Designing a small binder for 15-oxoprostaglandin 13-reductase

A tyrosine set among prolines in a surface loop marked this site on 15-oxoprostaglandin 13-reductase. A helical minibinder of 91 residues was modelled against that loop and the neighbouring surface. All structures were computed, and every change in binding reflected a model's assessment of the interface rather than a measurement.

Target sequence: MSQSTTQNRRWVLASRPHGAPVADNFRLEEQPIPTPANGQVLLRTVWLSLDPYMRGRMSDAPSYSPPVEIGAVMVGGTVSRVETSRHPDYKEGEWVLGYSGWQEYALSDGQGLVKLGDSPSHPSWALGVLGMPGFTAYMGLLDIGQPREGETLVVAAATGPVGATVGQIGKIKGCRVVGVAGGEEKCRHAVEVLGFDACIDHHADDFAEQLASACPQGIDVYYENVGGKVFDAVLPLLNTSARVPVCGLVSGYNATNLPDGPDRLPLLMGTILKKRIRMQGFIIAQDYGHRIDEFQQEMGRWVKEGKIHYREQVIEGLEAAPDALIGLLEGKNFGKVVIRVAAD

Starting binder sequence: LKKRIEEMEANPMFQYSLHLMLERKAYVEKALNDPKVSPKTREEAKKAQQAIKEVEEAKARADLIESFKKMDQLFDKMLILRKVDYEARNQ

This is the structural model for those sequences.
């Protein structure tokens, strides 16, 4: 029996989750590998990015992106090779960054693709440190956070793709960097490998006290990529003129209701007023896309010089993608989660 | 020489934004063809469709940031109205 290469596996949205996704929200389907028409390429997915934003795309709630329709392929950034080309600007064997979603093969007319060349050394890095997560970390921290030597920077998800990059840039800029992560192994990695000055386990019963002790001079920059109880512990420690780039609120992705407990909005607004805090959200492509060259030059140099360490969590096989996303949303990732969909 | 267009096409943030625009275009077209959308939702979908057309035209001009911002705002408004229409249809 020969292993067929005529079938294209794809994950579709089977139903919309309430709270955290479950396996039954996804359905694995097979269909024939499509044939490119004139002006098209057939892409073979090698790397699939998993990202927290995908949970929001499974909901029909308002967003800056359309919801994934029931029965449609799940969305996602991909690094692919051109398998067959009927497009004048692409040739077989080229590596491209694109958005094929959770499938082994996809057709493209070239729109939404970026060429990565014939032999990139680390093609999956286009989904991480040299891609959107790295750019998000870079611009949010440097343009909004504006860290200065001697200041204290706090960042959550310290071993995730954004948080790890934020903290290491903070060290490059001469900050005291305090991470927040889940578990002893991640906290040790942040300190010993990433060079953070401390990293606090958010599972600790005395998390807020430990964070305060790690920030004896208060907090000048807080990179908001989680929200929830981390922000609650950060808020009283913010210094006068603190900056809070708001990148994401991962703790809220699975929520179905407003959080329980007292309304903290009056406290927040009062703190912003009293401390003259700058809190600013951003959408990386819309707000900073024109500055991509600045990032590519400086981050590329930092990575080449060994000043930025990058960890991938590689998961083998497209079939693992739903469980990997579920785990990512629970904070179980250690590094940037990528799915290896196929061999190079 | 089309050096500026080539620079934008090599920009991964431009290509991401273009991909997002194409997803929004397909969604808006589906909404316009849905006989169950309210007149108010249809009106906002037409506005979103026009904003997407402006982004397509702006690819040859220097005003892409404002065109994408307008598209974002109108698309979000249309999604809110379509969710209301869906909830009314299902009780």
């Amino acid at each position: 029996m020969s292993q067929s290469t005529t079938q294209n596996r794809r994950w579709v949205l089977a139903s919309r989750p309430h709270g955290a996704p479950v396996a039954d929200n996804f359905r694995l389907e097979e269909q024939p590998i499509p044939t490119p028409a004139n002006g098209q390429v057939l892409l073979r997915t090698v790397w699939l990015s998993l990202d927290p934003y995908m949970r929001g795309r499974m909901s029909d709630a308002p967003s800056y992106s359309p919801p994934v329709e029931i029965g449609a392929v799940m969305v996602g950034g991909t690094v692919s090779r051109v398998e067959t080309s009927r497009h004048p600007d692409y040739k077989e064997g080229e590596w491209v960054l694109g958005y094929s979603g959770w499938q082994e093969y996809a057709l493209s007319d070239g729109q939404g693709l970026v060429k990565l060349g014939d032999s990139p050394s680390h093609p999956s890095w286009a989904l991480g440190v040299l891609g959107m997560p790295g750019f998000t970390a870079y611009m949010g921290l440097l343009d909004i956070g504006q860290p200065r030597e001697g200041e204290t920077l706090v960042v959550a998800a310290a071993t995730g793709p954004v948080g790890a990059t934020v903290g290491q840039i903070g060290k490059i800029k001469g900050c005291r960097v305090v991470g927040v992560a889940g578990g002893e192994e991640k906290c040790r990695h942040a300190v010993e490998v990433l060079g953070f000055d401390a990293c606090i386990d958010h599972h600790a019963d005395d998390f807020a006290e430990q964070l305060a002790s790690a920030c004896p001079q208060g907090i000048d920059v807080y990179y908001e990529n989680v929200g929830g109880k981390v922000f609650d512990a950060v808020l009283p420690l913010l210094n006068t003129s603190a900056r809070v780039p708001v990148c994401g609120l991962v703790s809220g992705y699975n929520a179905t209701n407003l959080p329980d407990g007292p309304d903290r909005l009056p406290l927040l607004m009062g703190t912003i007023l009293k401390k003259r805090i700058r809190m600013q959200g951003f959408i990386i492509a819309q707000d900073y896309g024109h500055r991509i060259d600045e990032f590519q030059q400086e981050m590329g140099r930092w990575v080449k010089e060994g000043k930025i360490h990058y960890r991938e969590q590689v998961i083998e096989g497209l079939e693992a993608a739903p469980d990997a996303l579920i785990g990512l949303l629970e904070g179980k990732n250690f590094g940037k989660v990528v799915i290896r969909v196929a061999a190079d | 020489l089309k050096k500026r267009i080539e620079e934008m096409e090599a920009n991964p943030m431009f290509q991401y934004s273009l991909h997002l625009m194409l997803e929004r275009k397909a969604y808006v077209e589906k909404a316009l063809n849905d006989p169950k959308v309210s007149p108010k939702t249809r009106e906002e979908a037409k506005k979103a469709q026009q904003a997407i057309k402006e982004v397509e035209e702006a690819k040859a001009r220097a005003d892409l940031i404002e065109s994408f911002k307008k598209m974002d705002q109108l698309f979000d408004k249309m999604l809110i109205l379509r969710k209301v229409d869906y909830e009314a249809r299902n009780q």

The binder's second helix ran from the target's M132, F135 and I292, past Y99, to the loop containing Y64, which its fourth helix also touched. Each step applied two mutations to the working design, the best binder so far, and was judged against it.

The first step combined R24Q and K83E. Binder R24, in the second helix, had hydrogen-bonded to the backbone of target Y64 and rested on P66, while K83, in the fourth, had formed a salt bridge with target D60. Predicted affinity rose, and both mutations were kept. Q24 still met target P66, and E83 lay against P62. Both old polar links were gone, but binder F68 reached target G289 and H290, and F75 reached Q286. The fourth helix may have settled more favorably, though neither mutation could be credited alone.

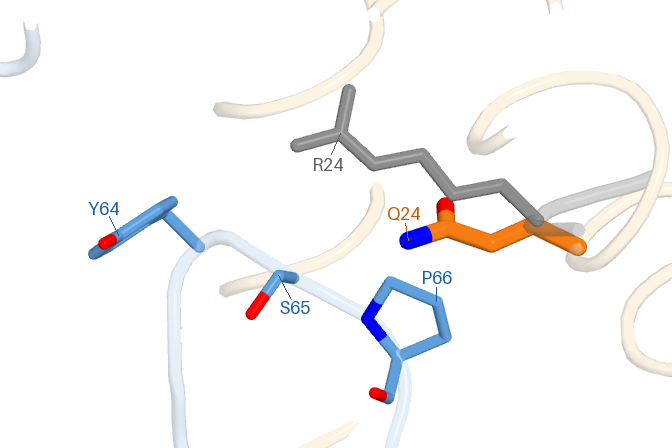
R24Q beside target Y64, S65 and P66, with the old side chain gray, the new one orange and target residues blue. These views use one predicted model apiece and draw its polar contacts as dashes; the discussion ignores those that don't recur across predictions.

Next came A10L and P12N. Binder A10, in the first helix, had only grazed target V114, and P12, at the start of the second, had leaned on target I292. The variant was predicted to bind far less tightly and was discarded. The model could not place it reliably. Losing proline's rigid, nonpolar ring may have disturbed the start of the helix, or leucine may have been too bulky.

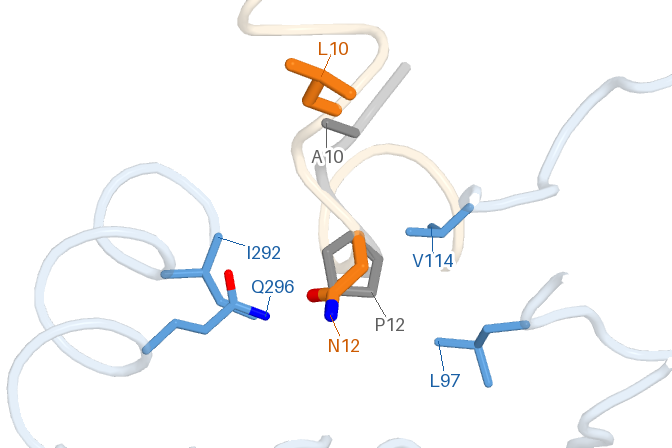
P12N and A10L with target L97, V114, I292 and Q296.

The third step paired M13D with F68Y. Binder M13 had nestled among target M132, F135, A285 and G289, and F68 had lain against G289 and H290. The computed verdict was severe impairment, with no trustworthy binding arrangement. Burying a charged aspartate in so nonpolar a patch was the likelier cause, although the tyrosine's added hydroxyl could have contributed.

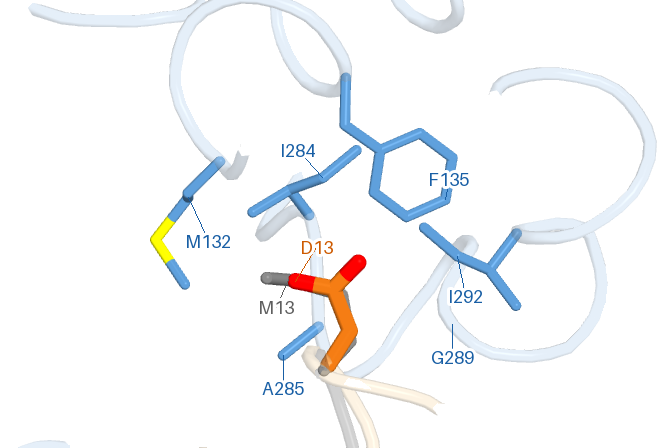
M13D with target M132, F135, I284, A285, G289 and I292.

Q15M and Q24E followed. In the second helix, binder Q15 had hydrogen-bonded to the backbone of target G112 and touched L113 and V114, while Q24 had touched P66. Modelled binding deteriorated sharply, leaving the binder's position uncertain. Neither methionine nor glutamate can donate a side-chain hydrogen bond as glutamine does, which may have mattered beside the target's backbone.

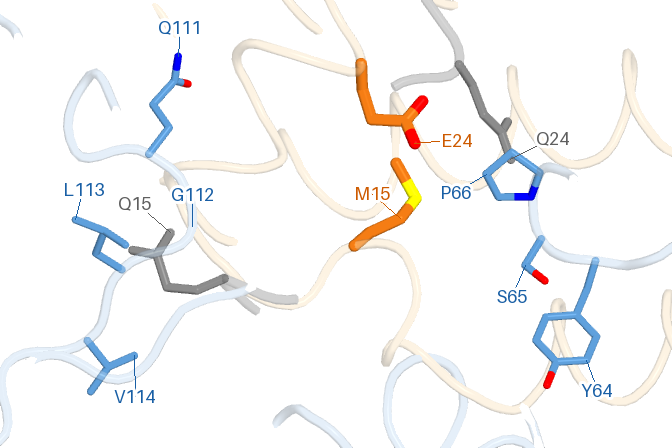
Q15M and Q24E, overlaid on the earlier design's pose, with target Y64 to P66 and Q111 to V114.

The fifth step introduced Q24D and R89H. Binder Q24 had rested on target P66, and R89, near the end of the fourth helix, had formed a salt bridge with target D60. The result was a much looser predicted binder, without a dependable pose. A second acid at position 24 hinted that negative charge was unwelcome there, but histidine would also have been a poor partner for D60.

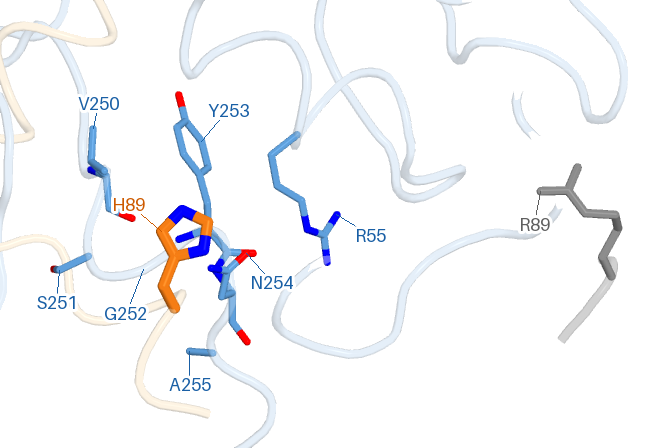
R89H, overlaid on the earlier design's pose, with target R55 and V250 to A255.

Y16K was then tried with R89Q. Binder Y16, in the second helix, had lain against target Y99, and R89 had paired with target D60. Predicted affinity fell steeply, and no convincing complex emerged. The variant gave up both an aromatic contact and a charge pair, so either loss could have been responsible.

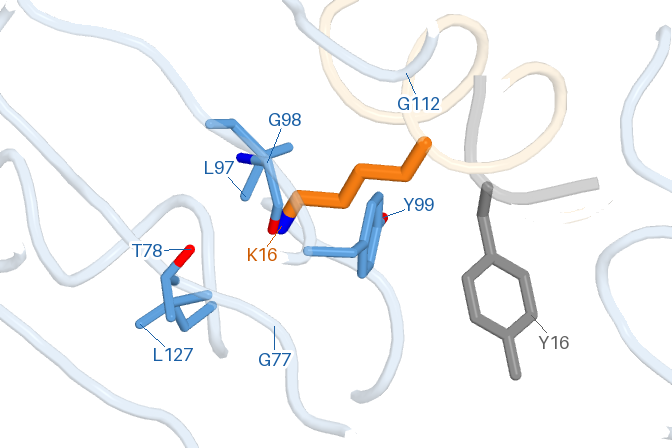
Y16K, overlaid on the earlier design's pose, with target residues including L97, G98 and Y99.

The seventh step joined N11T to R89K, again altering the partner of target D60. Binder N11, in the loop before the second helix, had hydrogen-bonded to the backbone of target G289 and touched I292. In the model, this variant bound far less tightly and could not be positioned with confidence. Since lysine preserved the positive charge, suspicion fell on the shorter, branched threonine, although every pair that altered R89 had fared badly.

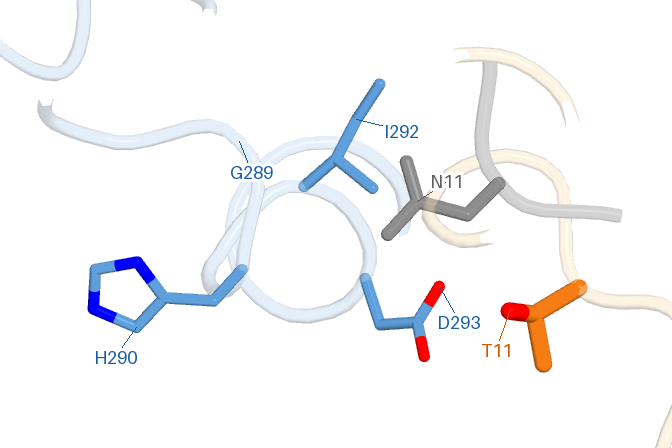
N11T with target G289, H290, I292 and D293.

Y27F and Y86W came next. Binder Y27, in the second helix, had no lasting target contact in the working design, while Y86, in the fourth, had covered target D60, A61 and P62. The computed verdict was improvement, and the pair was carried forward. F27 met target P66, and W86 covered the same three residues as the tyrosine. Aromatic faces stack well on proline rings, which may have explained the gain. Binder R82 also reached target P62, F75 reached Y64, and Q15 added a hydrogen bond to the backbone of L113. The R89 salt bridge disappeared, so it was apparently dispensable here.

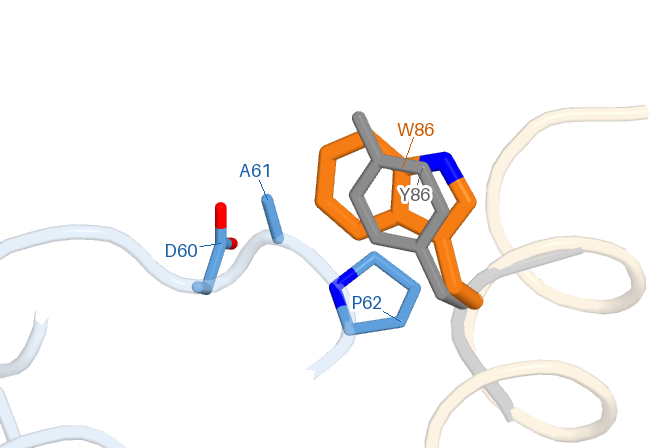
Y86W with target D60, A61 and P62.

The ninth step brought Q15D and L22M, both in the second helix. Binder Q15 had hydrogen-bonded to the backbone of target G112 and L113, and L22 had touched target Q111. Predicted binding deteriorated greatly. D15 still touched target G112 and V114 but made neither hydrogen bond, and M22 had no consistent partner. Farther away, binder F27 left target P66, and R82 lost backbone hydrogen bonds to D60 and S63. Like methionine earlier, aspartate lacked glutamine's amide, suggesting that position 15 needed a hydrogen-bond donor.

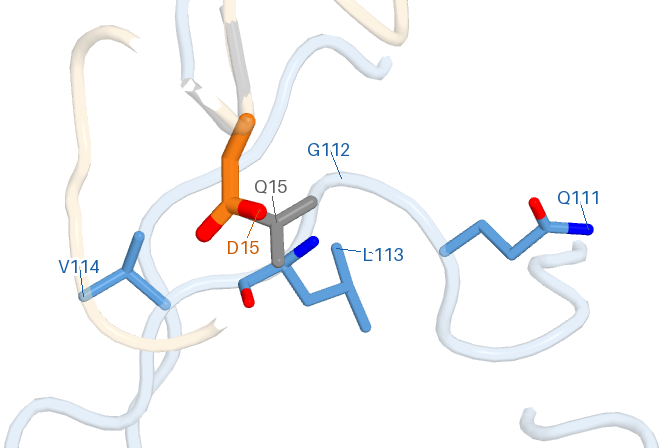
Q15D with target Q111, G112, L113 and V114.

E9Q was then combined with K59L. Binder E9, in the first helix, had brushed target L113 and V114, and K59, in the third, had brushed Q111. The variant was predicted to bind about as tightly as the working design and was not adopted. Q9 remained marginal and L59 had no regular contact, although binder L20 reached target Y64. Both mutated positions probably lay too far out to matter much.

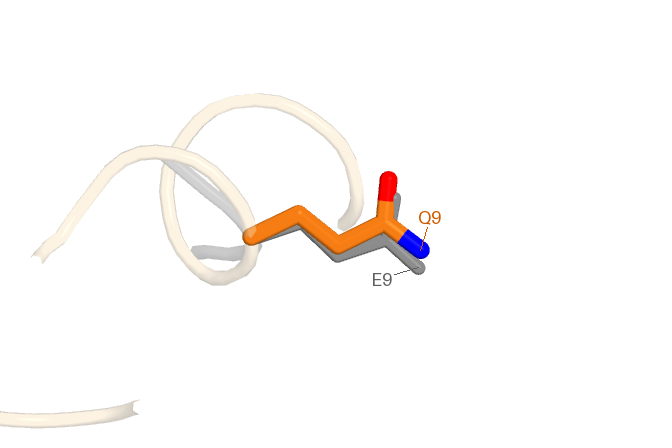
E9Q, with no target residue near enough to be drawn.

The eleventh step paired F27W with F75N. Binder F27 had rested on target P66, and F75, in the fourth helix, had touched target Y64 and Q286. Predicted affinity rose, and this became the working design. W27 stayed on P66, while N75 kept only Y64. Binder L20 gained contact with target Y64, E23 with P66, and F68 with Q286. A broader ring on the proline, or less bulk at position 75, may have let the helices sit more snugly.

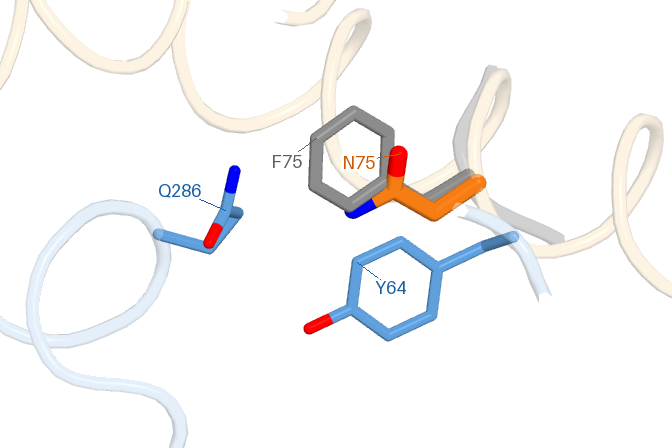
F75N with target Y64 and Q286.

L18E and K30V followed, both in the second helix. Binder L18 had lain against target Q111, and K30 had only skimmed target E69. Modelled binding was less tight, and the pair was set aside. E18 made just glancing contact with target Q111 and G112, and V30 made none that lasted. Binder P12 gained target V114, but M13 lost I284. Losing leucine's nonpolar surface was a plausible cause, as was losing a positive charge near E69.

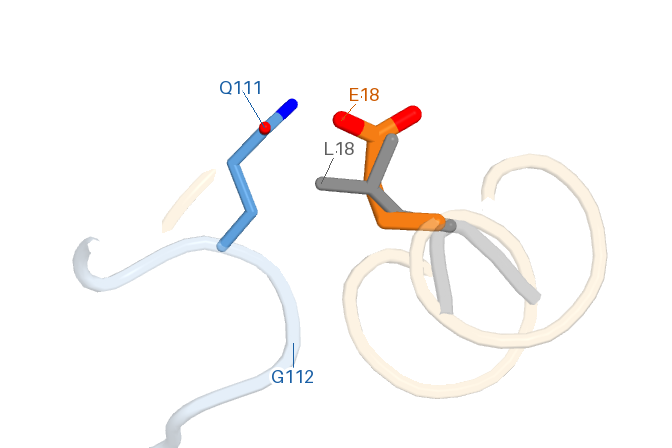
L18E with target Q111 and G112.

The thirteenth step tested E9D and K59V. As before, binder E9 had been at the fringe of target L113 and V114, and K59 at the fringe of Q111. The computed verdict was essentially no change, so the working design stood. D9 stayed peripheral and V59 found no steady partner. Binder Q15 lost its hydrogen bond to target L113 without evident cost, suggesting that this bond was not crucial alone.

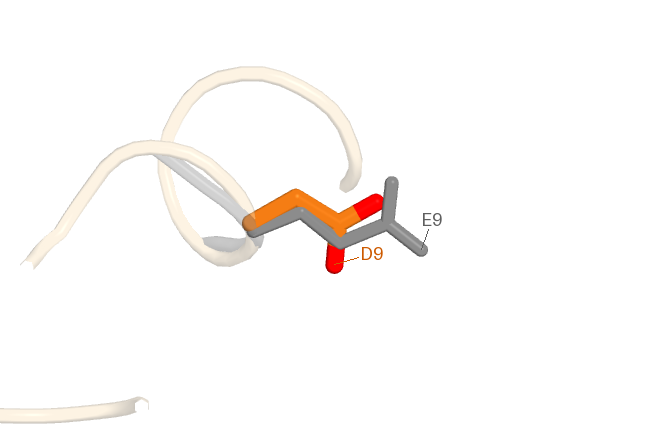
E9D, with no target residue close enough to be shown.

Q24I was then tried with K30Y. In the working design, binder Q24 touched target P66 and by now hydrogen-bonded to the backbone of Y64, while K30 skimmed E69. Predicted binding deteriorated, and the pair was dropped. I24 kept P66 but could not make the hydrogen bond, and Y30 had no stable contact. Binder L20 also lost target Y64 and S65, and M13 lost I284. Isoleucine, glutamate and aspartate all lacked a side-chain donor at position 24, a possible common cause, though none was tested alone and here K30 was lost too.

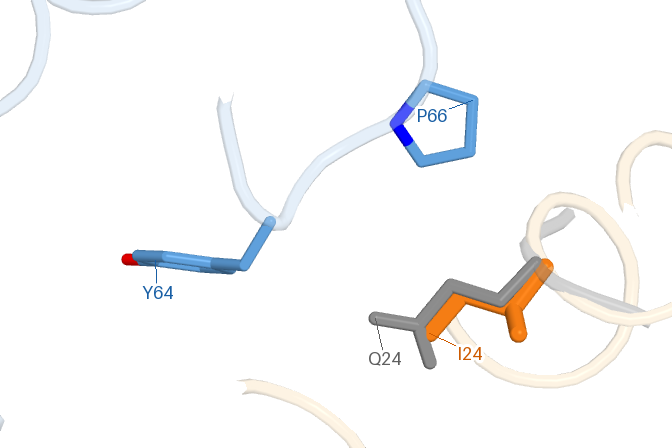
Q24I with target Y64 and P66.

The best design overall came from the eleventh step and carried R24Q, Y27W, F75N, K83E and Y86W. Its modelled interface was confident, and it was predicted to bind far better than the starting design.

Final binder sequence: LKKRIEEMEANPMFQYSLHLMLEQKAWVEKALNDPKVSPKTREEAKKAQQAIKEVEEAKARADLIESFKKMDQLNDKMLILREVDWEARNQ

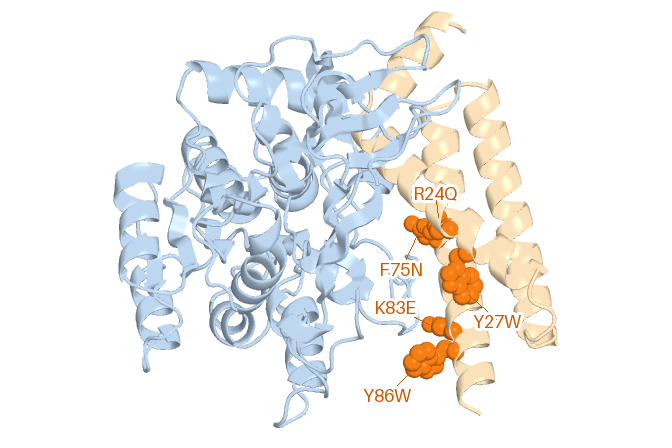
The final complex, with the target pale blue, the binder pale orange and side chains that differ from the start as orange spheres.

Although paired mutations left individual roles uncertain, the predictions favored nonpolar contacts framed by hydrogen bonds to the target's backbone. At one end, binder M13 filled the patch around target M132 and F135, P12 met I292, and F68 lay against G289 and H290. Binder Y16 offered an aromatic ring to target Y99, and L18 a nonpolar side chain to Q111. Amides suited binder positions 11, 15 and 24, which bonded to target G289, to G112 and L113, and to Y64, respectively. Along the target's proline-rich loop, the predictions favored tryptophans at binder positions 27 and 86, against P66 and P62, and accepted a small asparagine at 75. The best design also retained binder R82 along that loop's backbone and the salt bridge from E23 to target R57, neither of which was mutated.

Salt bridges to target D60 appeared optional, and binder positions 9 and 59 tolerated change. The predictions argued against putting charge at binder positions 13, 16 or 18, replacing P12, or removing the hydrogen-bond donors that faced the target's backbone.